# An antibody against a site of charged side chains and exposed backbone

The site on this host cell attachment protein from Alphaproteobacteria posed a mixed chemical problem. Its helices presented arginine and lysine, charged at the tip but hydrocarbon along the stem, beside a loop and strand offering nonpolar side chains and exposed backbone. An antibody had to cover these groups while compensating for the water it displaced. All structures and binding effects described here were computed, and only experiments could confirm them.

Target sequence: MQIPKGATVAVLDGQKLSLFHNTGDEANPSLTAAPTPAIDTDNKSGGVGHPSSSANPADSQQDEDGFTAGIADVLNKRAIEGKLKDLIVVAAPRALGELRKHYHQKLKDVLVGELSKDLTGHTSDDIQKAIAAA

Starting antibody Fv: VH: EVQLVQSGAEVKKPGASVKVSCKASGYSFTLYLMHWVRQAPGQGLEWIGGIIIYKGETFYRRKFQGRVTMTADTSTSTVYMELSSLRSEDTAVYYCARGIWGIGWFFYWGQGTLVTVSS VL: DVQVTQSPSSLSASVGDRVTITCRSSESLLNEDGFNALSWYLHKPGKAPQLLIYEASNLDSGVPDRFSGSGSGTDFTLTISSLQPEDFATYYCQQGYTLPWTFGQGTKVEIK

Folding the sequences together gives this model.
Amino acid sequence: MQIPKGATVAVLDGQKLSLFHNTGDEANPSLTAAPTPAIDTDNKSGGVGHPSSSANPADSQQDEDGFTAGIADVLNKRAIEGKLKDLIVVAAPRALGELRKHYHQKLKDVLVGELSKDLTGHTSDDIQKAIAAA
Amino acid sequence: EVQLVQSGAEVKKPGASVKVSCKASGYSFTLYLMHWVRQAPGQGLEWIGGIIIYKGETFYRRKFQGRVTMTADTSTSTVYMELSSLRSEDTAVYYCARGIWGIGWFFYWGQGTLVTVSS
Amino acid sequence: DVQVTQSPSSLSASVGDRVTITCRSSESLLNEDGFNALSWYLHKPGKAPQLLIYEASNLDSGVPDRFSGSGSGTDFTLTISSLQPEDFATYYCQQGYTLPWTFGQGTKVEIK
């Protein structure tokens, strides 16, 4: 998969988000880290009410789904405002499936591809190589 | 907006070939894949194959291997599907559909091209 | 290849009826992401297929909320809660788990 010039690469799991821009071109990509936006999880539930019980795997999963929904909100807003040119999503498998639930039409218009891998915390070179190999 | 505009209806005799075009607009053509799906009268939808636009690399359903050829012209943002050695069972409406890397469903479709194969 | 089979092949219904269509896969469609690679399309003669639902339950943009999808693994359901005049069409499920992409044989929903 090629990384378009000026593309945004979103690398995420249920707990972390990293954003990159390709400041190079398709032949010679250069992923440059972009500022990580604040993610509002309280306004983006997966449609499930939060139980008042103590934390457990189910409660932890709802928190991750809320984080992922918050990421979708940020990306959707940027797409609606015309601030996303092309988008590649690299996400842990569970986060990717949850993210897909929340795609706005404007985000779908600029979605180039998805890679179902947890590459959070990896270097920009590792991420670039993984996308190129895909 | 994403648009896929296909060539017009074709009437062919058995043994001939047909070449259907799909012109893309409203997006960065070379970044995506293109798939082809057909529907014969009274039948369901059938996936034929696809092409990775920037590579020109194709992948075909086994039953069409050897009879189908997909090509792309990046200068006109157009994909072509050629089906050779036509038979009456190849009578169908042929659709192009834009493919996104890593996604197994289709958000955008062409309007369809009727190909009729008759003696 | 993964095969998907729909039931029923056709049905007759009136405006306002609740309609349920099932799709059964020969293999599990559950991806590593915890979601099912099953989509539903609406198809009318002379028109392009229209995506209704992806990943078993996600409505595509602009699809009315009377449409819903459910199921997991090998068994999936499309439901139309209150059939409208524009909903008389043929419906297809499609697996997006592995190549080749395969469609169900279709379910024709006709006016009673």
């Amino acid at each position: 998969m090629q990384i378009p010039k000026g593309a945004t690469v979103a690398v995420l799991d249920g707990q972390k988000l990293s954003l990159f821009h390709n400041t190079g071109d398709e032949a010679n990509p250069s992923l440059t880290a972009a500022p990580t936006p604040a993610i509002d999880t309280d306004n983006k539930s997966g449609g499930v009410g939060h139980p008042s019980s103590s934390a457990n795997p189910a409660d932890s999963q709802q928190d991750e789904d809320g984080f992922t929904a918050g990421i979708a909100d940020v990306l959707n807003k940027r797409a609606i405002e015309g601030k996303l040119k092309d988008l590649i999503v690299v996400a842990a498998p569970r986060a990717l499936g949850e993210l897909r639930k929340h795609y706005h039409q404007k985000l779908k218009d600029v979605l180039v591809g998805e890679l179902s891998k947890d590459l959070t915390g990896h270097t920009s070179d590792d991420i670039q190589k993984a996308i190129a190999a895909a | 907006e994403v648009q896929l505009v296909q060539s017009g209806a074709e009437v062919k005799k058995p043994g001939a070939s047909v070449k259907v075009s799909c012109k893309a607009s409203g997006y960065s053509f070379t970044l995506y894949l293109m798939h082809w799906v057909r529907q014969a009268p009274g039948q369901g939808l059938e996936w034929i194959g696809g092409i990775i636009i920037y590579k020109g690399e194709t992948f075909y359903r086994r039953k069409f291997q050897g009879r189908v050829t997909m090509t792309a012209d990046t200068s006109t943002s157009t994909v072509y599907m050629e089906l050779s050695s036509l038979r009456s069972e190849d009578t169908a409406v042929y659709y192009c559909a834009r493919g996104i890397w890593g996604i197994g469903w289709f958000f955008y479709w062409g309007q369809g091209t009727l190909v009729t194969v008759s003696s | 290849d993964v095969q998907v089979t729909q039931s029923p092949s056709s049905l007759s219904a009136s405006v306002g009826d609740r309609v349920t269509i099932t799709c059964r896969s020969s293999e599990s469609l559950l991806n590593e992401d915890g979601f099912n690679a099953l989509s539903w399309y609406l198809h009318k003669p002379g028109k392009a297929p229209q995506l209704l639902i992806y990943e078993a339950s996600n409505l595509d943009s602009g699809v009315p909320d009377r449409f819903s999808g459910s199921g997991s693994g090998t068994d999936f359901t499309l439901t139309i809660s209150s059939l409208q005049p524009e909903d008389f069409a043929t419906y297809y499920c499609q697996q997006g788990y592995t190549l080749p992409w395969t469609f169900g044989q279709g379910t024709k929903v006709e006016i009673k």

Numbering is sequential along each chain. Antibody residues are marked VH or VL, and unmarked residues belong to the target.

## The helical face and the VH CDR3 loop

Trial 1 combined VH Y108L with VL N58F. The tyrosine had hydrogen-bonded to Q105 and D109, and the asparagine had rested against K101. The pair ranked higher and became the running best. The leucine made no lasting contact, while the phenylalanine lay against R100 and K101, plausibly covering their hydrocarbon stems. VL E55 lost its packing against R100.

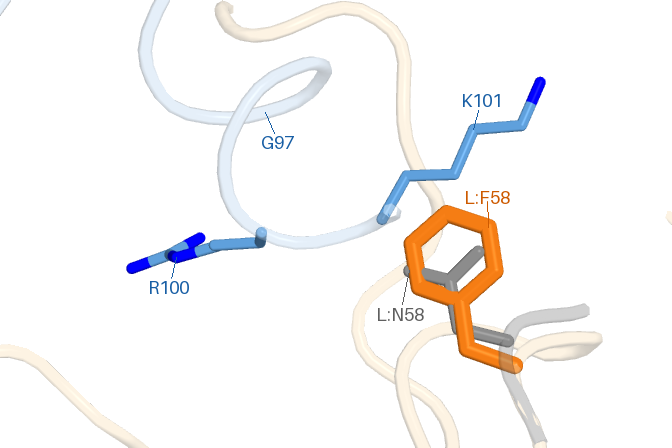
VL N58F, with the old side chain in gray, the new one in orange, and target G97, R100 and K101 in blue. These views use one predicted model apiece and draw its polar contacts as dashes; the text follows the consensus of the predictions, so the two can differ.

Trial 2 introduced VH W101G and VL S61I. The tryptophan had touched M1 and formed a backbone hydrogen bond with E114, while the serine had bonded to Q105. The variant ranked far lower and could not be placed reliably on the target. Loss of the ring, a more flexible loop or loss of the hydroxyl could each have contributed.

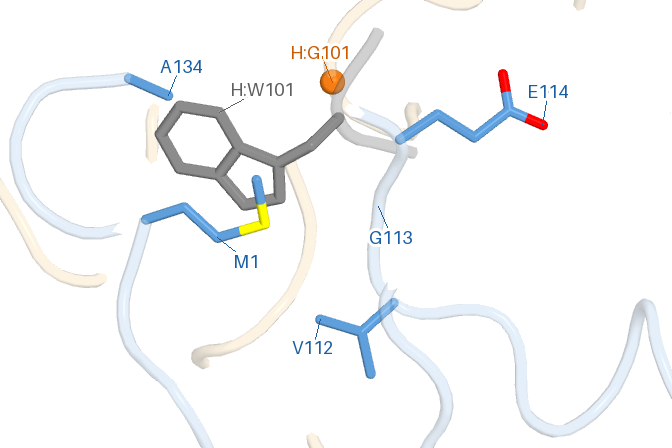
VH W101G, overlaid on the earlier pose near M1, V112 and E114.

Trial 3 paired VH W101Y with VH F107E, changing the rings that met M1 and K108, respectively. These replacements were expected to reduce affinity greatly. No dependable binding geometry emerged, although tyrosine remained aromatic and glutamate could in principle have paired with lysine.

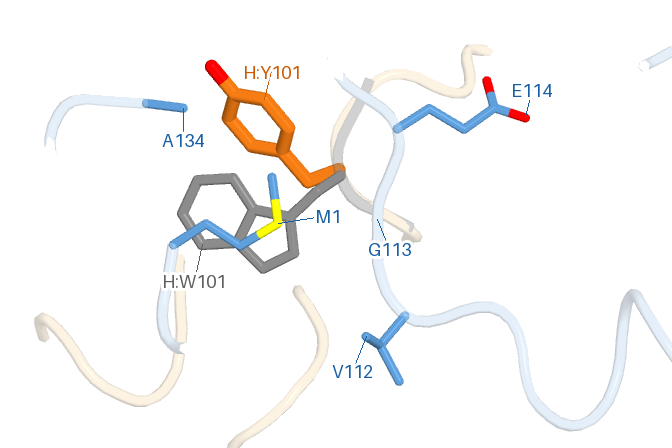
VH W101Y near M1, V112, E114 and A134.

In trial 4, VH I103R replaced an isoleucine lying against E114. It ranked far lower, with the antibody's placement uncertain. Despite its complementary charge, the long, strongly hydrated arginine may have fitted this space poorly.

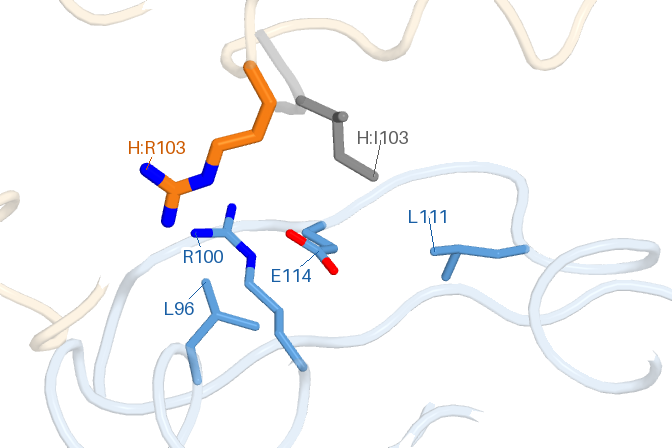
VH I103R, overlaid on the earlier pose near R100, L111 and E114.

## VH CDR1 and the neighborhood of D109

Trial 5 made VH L31W, where leucine had touched P4 and V112. This was expected to enhance affinity greatly and was carried forward. The tryptophan spanned Q2, P4 and E26. New hydrogen bonds also joined VH Y32 to the backbone of V110, and VH R98 to that of K108 and D109, so the gain may have come partly from better seating of neighboring residues.

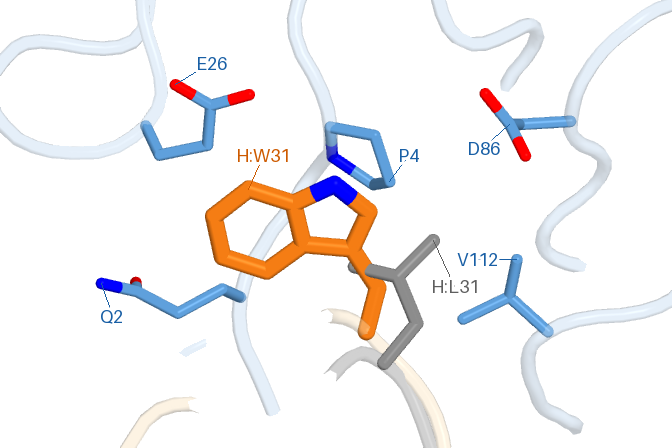
VH L31W among Q2, P4, E26 and V112.

Trial 6, VH S28T, added a methyl group to a serine that hydrogen-bonded to D86. The design ranked far lower. Threonine kept that bond, but VH Y32 lost its bond to V110 and VH W101 its contact with V112, suggesting that the branch disturbed this version of the loop.

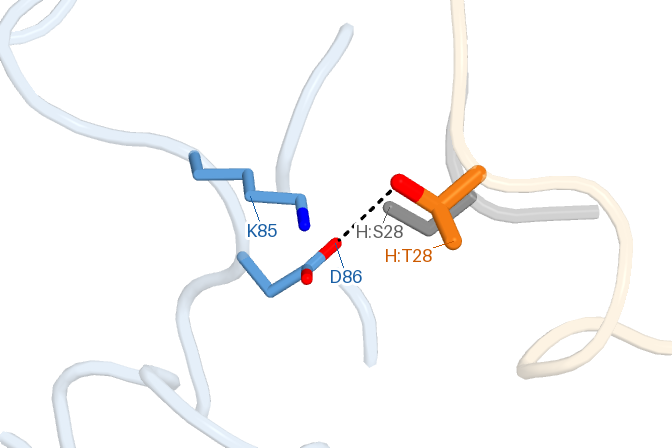
VH S28T beside K85 and D86.

Trial 7 restored tyrosine through VH L108Y, where leucine had no persistent target partner. The reversal ranked lower. The tyrosine bonded to D109, as did VH Y32 to its backbone, but VH W101 left V112 and VL F58 left R100. The added polar contacts apparently did not repay the lost packing.

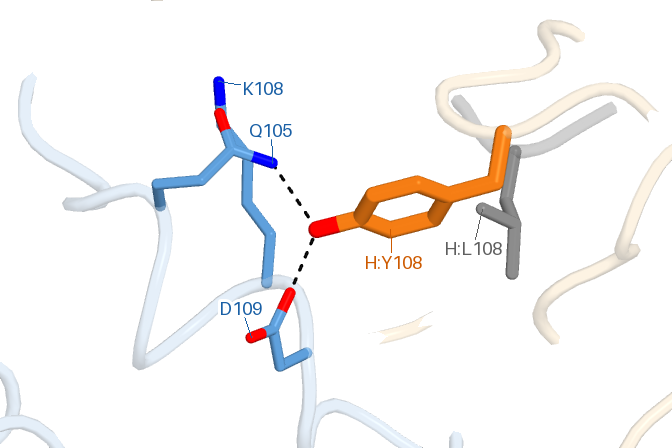
VH L108Y near Q105, K108 and D109.

Trial 8 joined VH Y27I, at a residue grazing D109, with VH I103P, at the E114 contact. Together they were expected to reduce affinity. The new isoleucine found no stable partner, and proline only brushed R100 and E114. VH Y32 lost its hold on V110 and L111, which perhaps outweighed new contacts with D109 and V112.

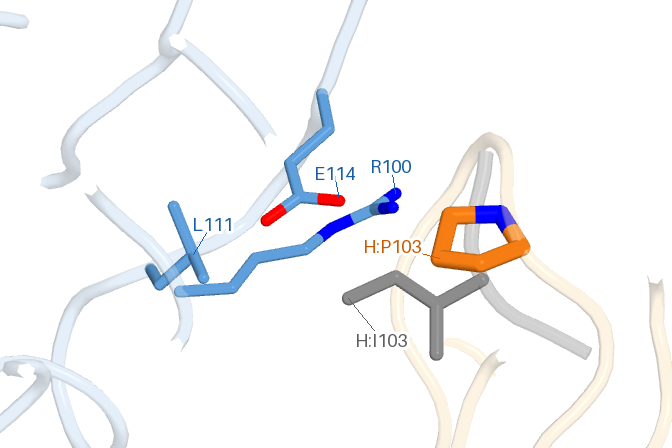
VH I103P near R100, L111 and E114.

## Contacts with R100 and K108

In trial 9, VH W105D put an acid in place of a tryptophan resting on R100. It ranked far lower. Aspartate formed a salt bridge with R100, but VL F58 lost contact with that arginine and VH Y32 lost its bond to V110. Charge pairing seemed a poor substitute for aromatic cover.

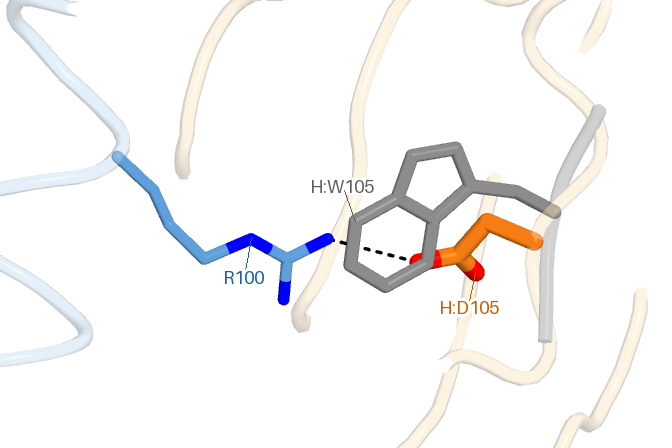
VH W105D beside R100.

Trial 10 removed the ring lying against K108 through VH F107S. A large reduction in affinity was expected, and the model yielded no trustworthy complex. Serine was probably too small and polar to cover the lysine stem or support the loop.

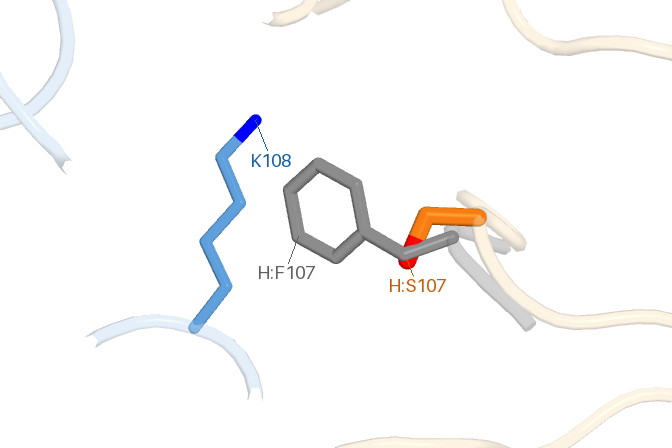
VH F107S beside K108.

Trial 11 combined VH I103P with VL D60R, altering both the E114 contact and a salt bridge to K108. The pair ranked far lower. Proline again made only glancing contacts, arginine merely skimmed Q105 and K108, and VL S61 lost its hydrogen bond to K108. Repulsion between the positive charges was a likely contributor.

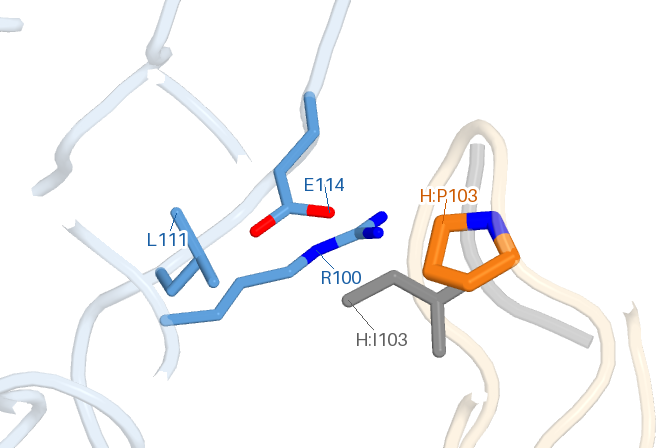
VH I103P with R100, L111 and E114.

## The target's strands and amino terminus

Trial 12 made VH W101N and VH F107D. The tryptophan had touched M1 and V112 and paired with the backbone of V112 and E114, while the phenylalanine had covered K108. This variant ranked far lower, without a reliable placement. Small polar groups presumably could not replace the combined surface of the rings.

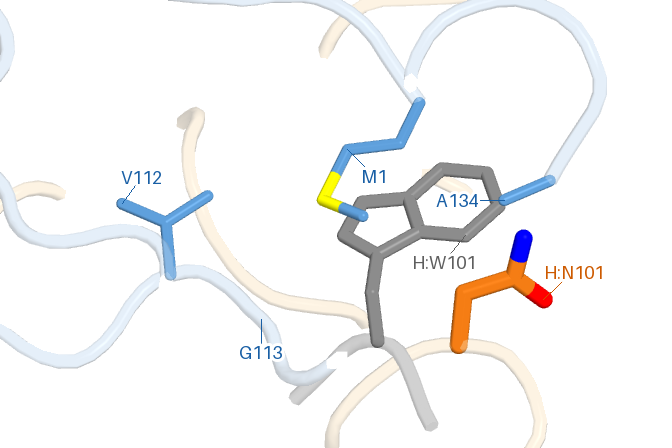
VH W101N, overlaid on the earlier pose near M1, V112 and A134.

Trial 13 brought VH S28K to the D86 hydrogen bond and VH W101F to the contacts with M1, V112 and E114. The combination was expected to reduce affinity sharply. Lysine scarcely met D86, and phenylalanine retained M1 but lost the V112 packing and backbone pairing. VH I100 also left L111, suggesting a wider loosening.

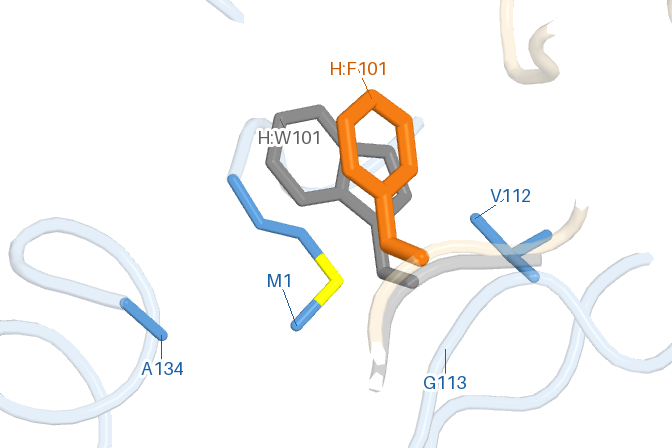
VH W101F near M1, V112, G113 and A134.

In trial 14, VH S28Q and VH I103H changed the partners of D86 and E114, respectively. The design ranked far lower. Its position on the target was unresolved, so no contacts could explain the result.

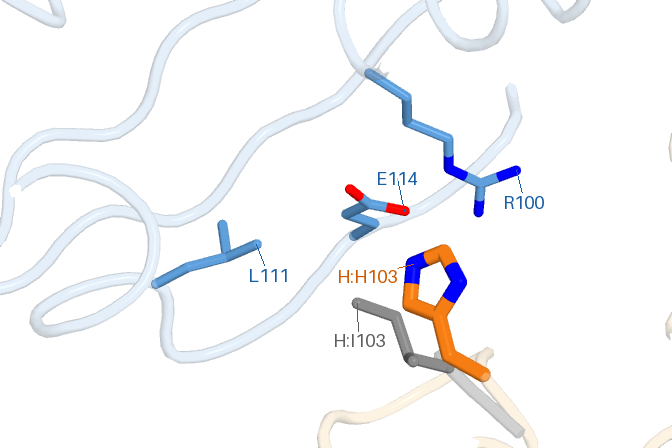
VH I103H, overlaid on the earlier pose near R100, L111 and E114.

Trial 15 coupled VH W31R with VL Y54D. The tryptophan had spanned Q2, P4 and E26, while the tyrosine had lain against R100 and bonded to its backbone. The pair ranked far lower and gave no convincing complex. Either new charge might have been costly to bury.

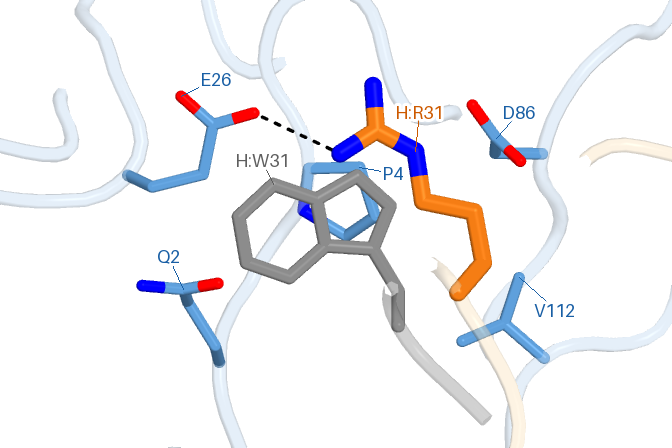
VH W31R among Q2, P4, E26 and V112.

Trial 16 combined VH S28T, at the D86 bond, with VH W31A, which removed the ring over Q2, P4 and E26. It ranked higher and became the running best. Threonine kept the bond, alanine settled against V112, and VH W101 gained contact with A134. Since threonine alone had ranked far lower, the smaller neighbor may have given the loop room to accommodate it.

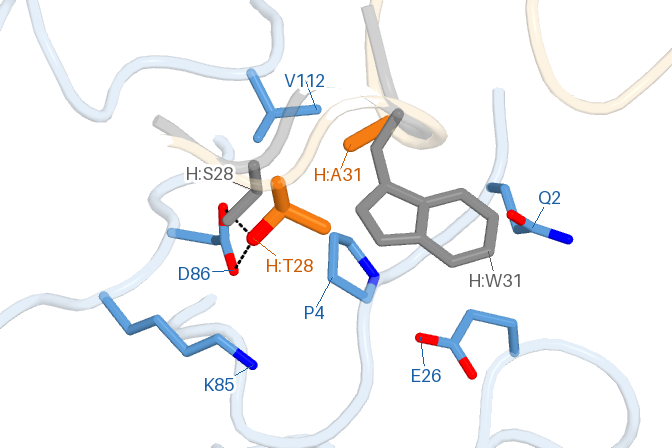
VH W31A and VH S28T near Q2, P4, D86 and V112.

## The rim at R100 and K101

Trial 17 made VH W105D and VL F58W. The old tryptophan by then only grazed R100, while the phenylalanine covered R100 and K101. The variant ranked lower. Aspartate had no lasting partner, the new tryptophan touched only K101, and VH W101 left A134. Lost packing probably outweighed a new bond from VL S61 to Q105.

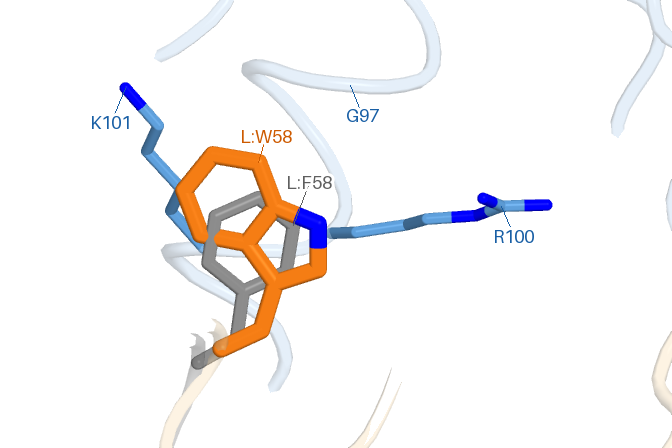
VL F58W beside G97, R100 and K101.

## The interface as a whole

The design from trial 16 was the best overall and ranked far higher than the start. It carried VH S28T, VH L31A, VH Y108L and VL N58F.

Final sequence: VH: EVQLVQSGAEVKKPGASVKVSCKASGYTFTAYLMHWVRQAPGQGLEWIGGIIIYKGETFYRRKFQGRVTMTADTSTSTVYMELSSLRSEDTAVYYCARGIWGIGWFFLWGQGTLVTVSS VL: DVQVTQSPSSLSASVGDRVTITCRSSESLLNEDGFNALSWYLHKPGKAPQLLIYEASFLDSGVPDRFSGSGSGTDFTLTISSLQPEDFATYYCQQGYTLPWTFGQGTKVEIK

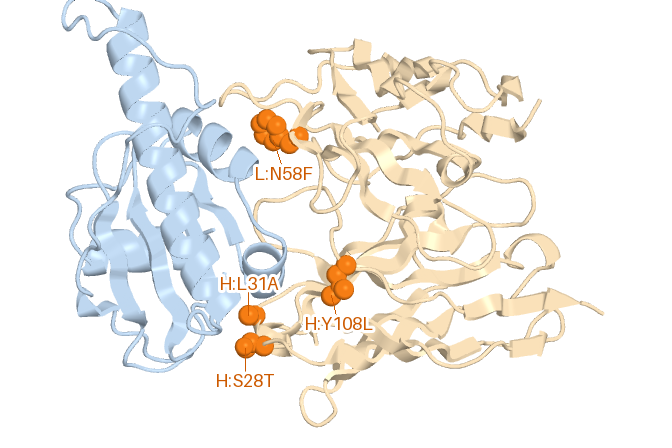
The final complex, with the target in pale blue, the antibody in pale orange, and side chains differing from the start as orange spheres.

The predictions favored a nonpolar VH CDR3, with VH I103 against E114, aromatic VH F107 against K108, and VH W105 retained near R100. VH W101 covered M1, V112 and A134, although it was never replaced alone. Hydrogen bonds from VH Y32, VH R98 and the main chain of VH W101 secured the target's exposed backbone. On the helical face, the rings of VL F35 and VL F58 supplied packing, while acidic VL E55 and VL D60 paired with R100 and K108, respectively.

Leucine was preferred to tyrosine at VH 108. VH 28 suited a small hydroxyl-bearing residue facing D86, with threonine favored when VH 31 was alanine but not when it was tryptophan. The predictions argued against trading the nonpolar CDR3 contacts for charged or small polar groups, even where an opposite charge lay close by.